# Nanobody variants against the *Acinetobacter baumannii* nucleoid-associated protein AB57_1909

Target, AB57_1909: MNINMLMQQAQRMQKDMESNIKKAKEELAQTEVHAEAGGGLVKVTMTGRYIVKRIEINPELLQDEPDMIEDLIAAAVNDAVRQAEVVSEEKMQKANSGMGLPPGLAGMF

Starting nanobody (VHH): QLQLVESGGGLVQAGGSMRLSCAASRNTRKMIVGWHRQAPGKQRELVAKIVGKITYYADSVKGRFTISRDNTKNTVYLQMNSLKVEDTAVYYCAADDFARYEYYWGQGTQVTVSS

A model of the two together, with the target as the first chain:
């Protein structure tokens, strides 16, 4: 049994996994999702890395009560998070399947 | 759960007026409430909606229909003026509880406009 060969294989697997994850994160940072609430009264642009890039508020909404404005913003942001989760999951599944890991080992790294 | 009950429909002559009511089982202030209609053989279409203090109207009813909300009665109204035969349809109330990601429909009320 050659412990040096096992260490080399483990190091290669770790390096490949780190590269695939890094690439997926870079792609997600350039991916945008677009969410809205109130039939377009609040619009949110968010990245696949969950960075809010822009919140657009219809000017008419700004004359409404503060709790209505706050609730619509929260709804739009939460919808953006759900969309970003879907995109992130798809990208990470592709990155994992490219590594050829057994299902039980994919969760260890 | 939200229950919506429409009322106020019926027969009216062209050029007349009618007010529909949508009674909700709880407060809808933080919801989008709208009226849709479906004429025989046609797709259901949005007629009007209210979000907070903001209203929207389909082009076909703009200037003739007014949506309003009375939060003390948990009721949304559709005032329909200058009615046309083309306004004949079943009118449905709908509510979008966007905080809970739930959408509710009433059972509908018939509006018939005779010439």
């Amino acid at each position: 049994m050659n412990i040096n060969m096992l260490m080399q294989q483990a190091q290669r697997m770790q390096k490949d996994m780190e590269s695939n994850i890094k690439k997926a994160k870079e792609e997600l940072a350039q991916t945008e999702v677009h969410a809205e609430a109130g039939g377009g009264l609040v619009k949110v642009t968010m990245t696949g890395r969950y960075i809010v890039k822009r919140i657009e508020i219809n000017p008419e909404l700004l004359q409404d009560e503060p709790d209505m404005i706050e609730d619509l913003i929260a709804a739009a942001v939460n919808d953006a998070v759900r969309q970003a989760e879907v995109v992130s999951e798809e990208k990470m599944q592709k990155a994992n399947s490219g590594m050829g890991l057994p299902p039980g080992l994919a969760g260890m790294f | 759960q939200l229950q919506l009950v429409e009322s106020g429909g019926g027969l009216v002559q062209a050029g007349g007026s009618m007010r529909l009511s949508c009674a909700a089982s709880r407060n809808t202030r933080k919801m989008i409430v709208g009226w849709h209609r479906q004429a025989p053989g046609k797709q259901r279409e949005l007629v009007a909606k209210i979000v907070g203090k903001i209203t929207y109207y389909a082009d076909s009813v703009k200037g003739r229909f007014t949506i309003s909300r009375d939060n003390t009665k948990n009721t949304v109204y559709l005032q329909m003026n200058s009615l046309k035969v083309e306004d004949t349809a079943v009118y449905y109330c709908a509510a979008d509880d966007f905080a809970r990601y739930e959408y509710y429909w009433g059972q509908g009320t018939q509006v018939t406009v005779s010439s």

The site was mostly helical, combining hydrophobic target residues (L61, M68, L72, A75) with acidic ones (E60, D67, D71) and the basic R82. A strand supplied L41, and loops supplied G38 and D64. In the starting binder, CDR1 residues R29 and K30 formed salt bridges, CDR2 lay against target L41, E60, L61 and D64, and CDR3 contacted the stretch from M68 to R82.

All structures and changes in binding described here were computed, with no experimental measurement. Residues are numbered sequentially along each chain, not by an antibody scheme.

## Y101R

The CDR3 mutation Y101R improved the modelled interface, and this design became the current lead. Tyrosine had hydrogen-bonded to target R82 and rested against it. Arginine kept the packing but lost the hydrogen bond and brought two positive charges together, so these contacts did not explain the gain.

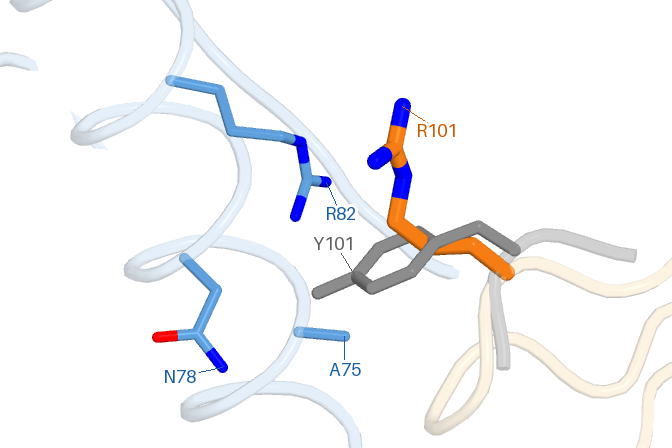
Y101R beside target A75, N78 and R82, with the old side chain in gray, the new one in orange and target residues in blue. Here and below, any dashes link polar atoms that lie close in one sampled model; the text follows the consensus of the predictions, so the two can differ.

## R101N

With R101N at the same position, the modelled interaction got weaker, and arginine was retained. The shorter asparagine only grazed target R82, suggesting that reach or positive charge mattered. A new salt bridge from binder K53 to target E65 did not compensate.

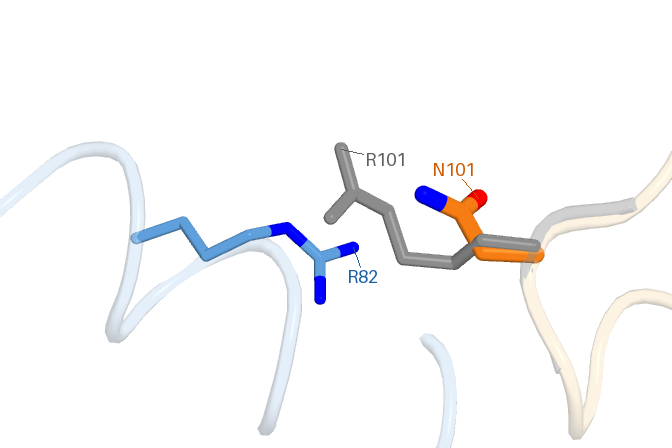
R101N shown with target R82.

## I54V

I54V in CDR2 left the modelled interface essentially unchanged and was not adopted. Valine, one carbon smaller, still met target L41 and E60 but no longer reached L61. New contacts from binder V51 to target L72 and from binder K53 to target E65 may have offset that loss.

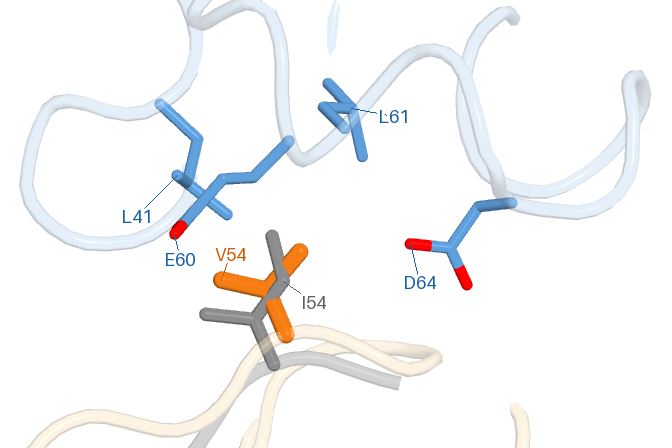
I54V among target L41, E60, L61 and D64.

## K49F

The modelled interface deteriorated with K49F in CDR2, so the current lead stood. Lysine had made only glancing contact with target G39, and phenylalanine merely brushed G38 and G39. The ring apparently found little to bury against these glycines. Binder V51 also lost its contact with target L41, although the K53 bridge to target E65 appeared.

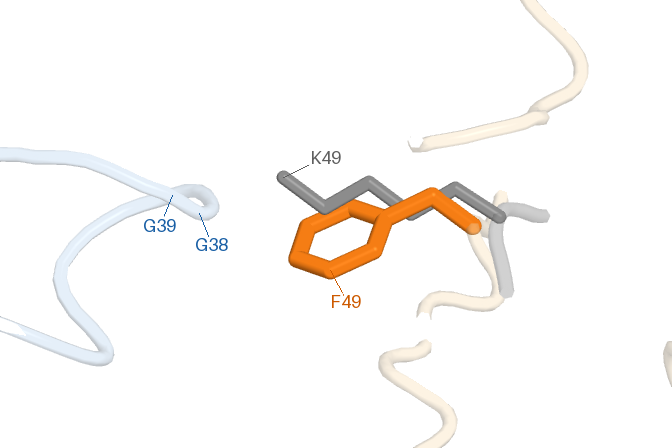
K49F near target G38 and G39.

## F98I

F98I in CDR3 weakened the modelled interaction and was discarded. Phenylalanine had spanned target M68, D71, L72 and A75, whereas isoleucine reached only D71 and L72. The broad ring probably covered this largely hydrophobic helical surface more fully. Elsewhere, binder V51 and Y56 gained contacts, but K30 lost its salt bridge to target D67 and I32 its contact with target G38.

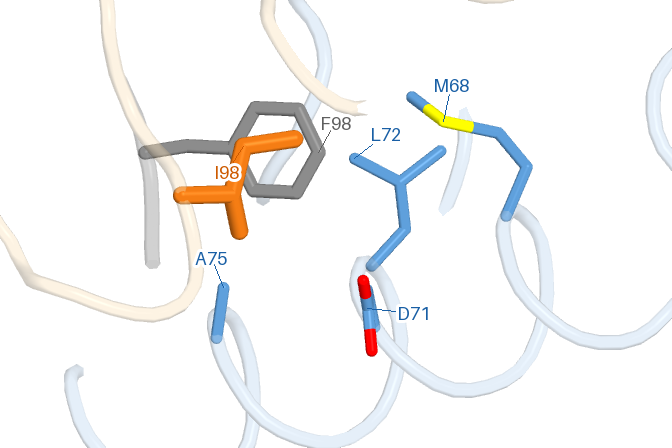
F98I with target M68, D71, L72 and A75.

## I32V

The modelled interaction held steady with I32V in CDR1, and isoleucine stayed. Both side chains lay against target G38, so the extra carbon seemed dispensable. Added contacts elsewhere, including a salt bridge from binder R101 to target D79, brought no net benefit.

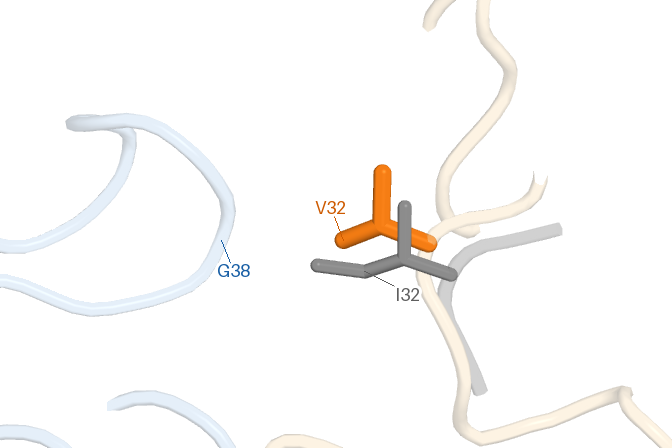
I32V beside target G38.

## R101Q

Under the CDR3 mutation R101Q, the modelled interface deteriorated, and the current lead kept arginine. Glutamine removed the like-charge pairing and hydrogen-bonded to target R82, but gave up the packing. Since tyrosine had also made such a bond and trailed arginine, hydrogen bonding to R82 did not appear decisive.

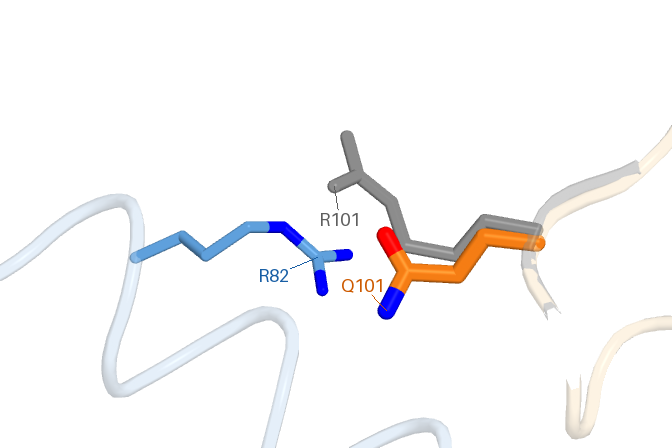
R101Q next to target R82.

## K53N

K53N in CDR2 made the modelled interaction weaker and was not carried forward. Asparagine preserved both the backbone hydrogen bond and the packing with target D64, so no lost contact accounted for the result. Lysine's charge may have suited the acidic loop containing target D64 and E65.

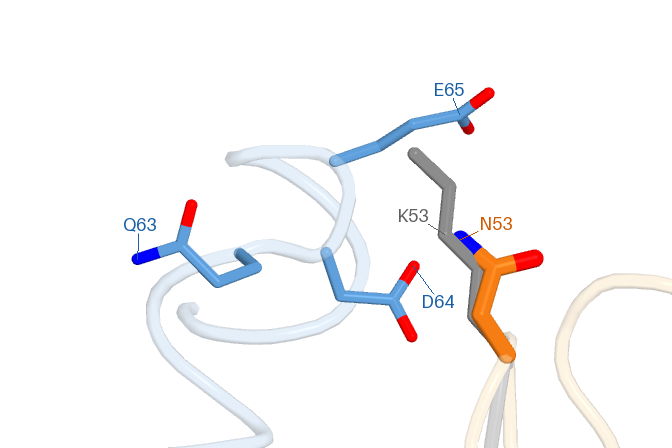
K53N alongside target Q63, D64 and E65.

## E102D

E102D in CDR3 made no appreciable difference to the modelled interface, and glutamate remained. Neither acidic side chain engaged the target consistently, and the charge was conserved. The bridge from binder R101 to target D79 reappeared, again without an advantage.

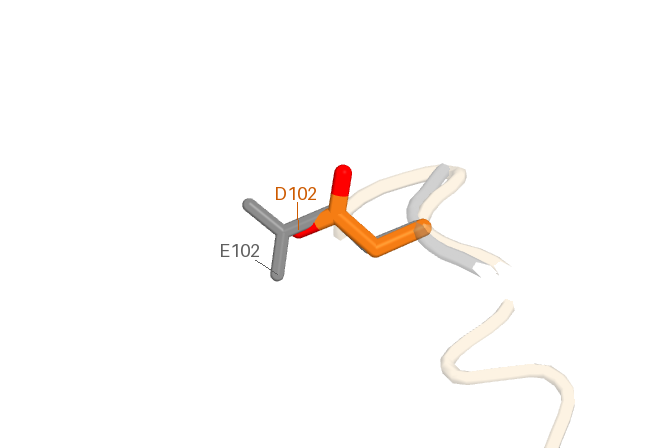
E102D, with no target residue near enough to draw.

## Y56M

The modelled interface improved slightly with Y56M in CDR2, which joined Y101R in the current lead. Tyrosine had made no stable contact in the preceding lead, while methionine settled against target L41. Its flexible, nonpolar chain plausibly fitted the leucine more readily. Binder K53 also gained the salt bridge to target E65.

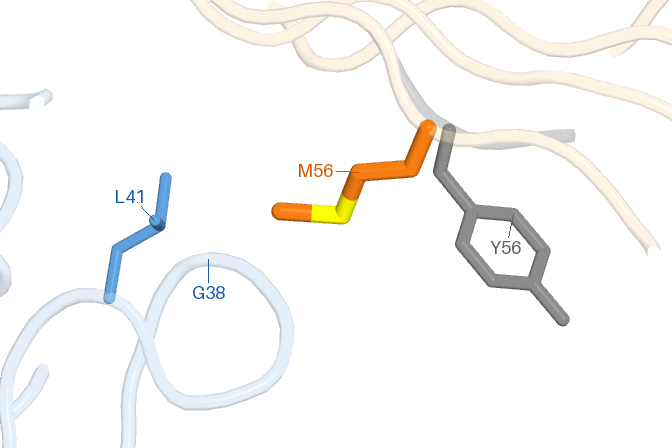
Y56M with target G38 and L41.

## R101G

R101G in CDR3 gave a weaker modelled interaction and was set aside. Removing the side chain ended the packing with target R82 and may have loosened the loop. Binder K53 also exchanged its bridge to target E65 for a hydrogen bond to the backbone of Q63.

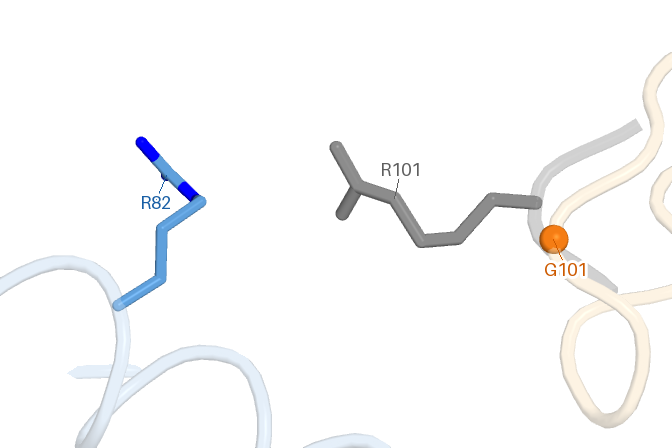
R101G and target R82.

## K30Y

With K30Y in CDR1, the modelled interface deteriorated sharply, and lysine was kept. K30 had leaned on target D67 and formed salt bridges with both D67 and D71. The tyrosine design could not be placed reliably on the target, so its contacts were unknown. Replacing a positive charge with a bulky neutral ring beside two aspartates was a likely cause.

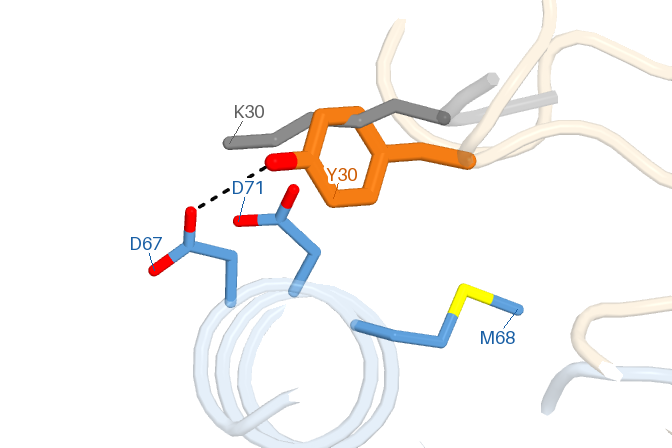
K30Y shown with target D67, M68 and D71.

## A99L

A99L in CDR3 strengthened the modelled interaction and entered the current lead alongside Y56M and Y101R. Alanine had lacked any lasting contact, whereas leucine reached target D71 and A75, both also touched by binder F98. The larger side chain probably extended this buried patch enough to outweigh the loss of packing between binder K30 and target D67.

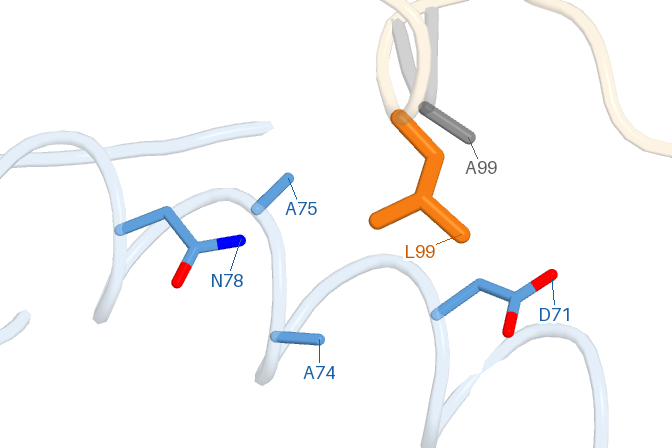
A99L among target D71, A74, A75 and N78.

## T55P

The modelled interface improved with T55P in CDR2, and the mutation was added to the current lead. Neither threonine nor proline made a persistent target contact, so the effect was presumably indirect. Proline restricts the backbone and may have favored a useful CDR2 shape, consistent with a new contact between binder V51 and target G38.

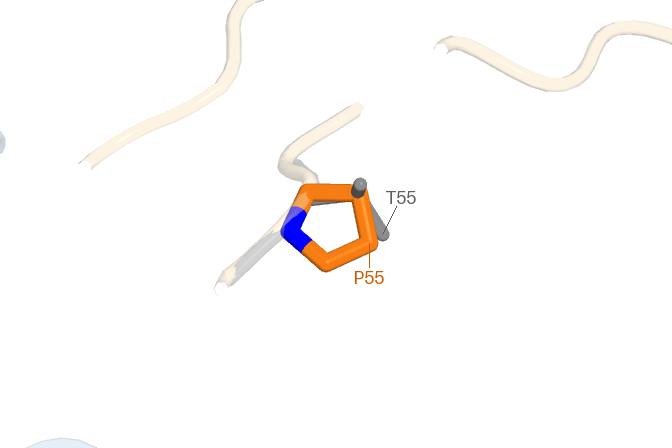
T55P, with no target residue within drawing distance.

## K30N

K30N in CDR1 probably weakened the modelled interaction, and it was not adopted. Asparagine replaced the salt bridge to target D71 with hydrogen bonds to D67 and D71, while binder V51 lost contact with target L72. Although uncertain, the result suggested that neutral hydrogen bonds did not fully substitute for a charge pair.

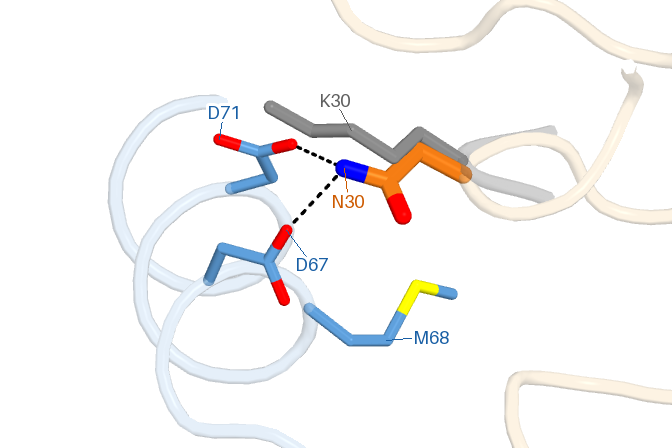
K30N beside target D67, M68 and D71.

## T55P, Y56M, A99L and Y101R combined

The best design carried these four mutations. Its modelled interaction was far stronger than that of the starting nanobody, and its interface was predicted with moderate confidence.

Final nanobody: QLQLVESGGGLVQAGGSMRLSCAASRNTRKMIVGWHRQAPGKQRELVAKIVGKIPMYADSVKGRFTISRDNTKNTVYLQMNSLKVEDTAVYYCAADDFLRREYYWGQGTQVTVSS

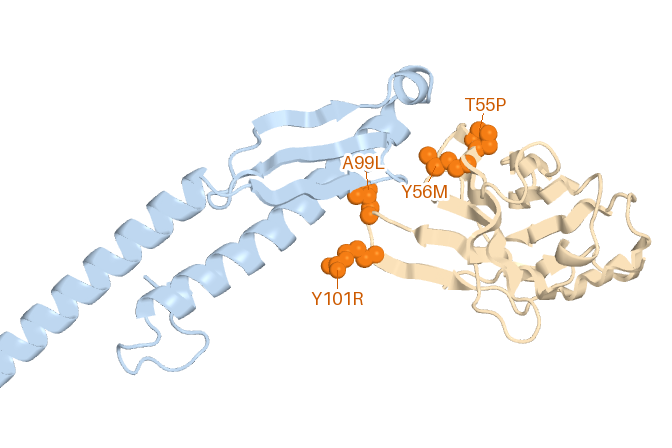
The whole final complex, with the target in pale blue, the binder in pale orange and the side chains changed by T55P, Y56M, A99L and Y101R as orange spheres.

## What the predictions favored

The predictions favored hydrophobic coverage of two patches. In CDR3, aromatic F98 and aliphatic L99 together covered target M68, D71, L72 and A75. In CDR2, nonpolar V51, I54 and M56 gathered around target L41, with P55 possibly shaping the backbone. Conservative shortening was tolerated at binder positions 32, 54 and 102.

They also favored long, positive side chains around this acidic site: K30 at target D71, K53 beside target D64, and arginine at position 101, despite its proximity to target R82. Binder R29 bridged to target D67 but was never varied. The changes to avoid, by these predictions, were neutral replacements at positions 53 and 101, loss of the ring at 98, phenylalanine at 49 and, above all, tyrosine in place of K30.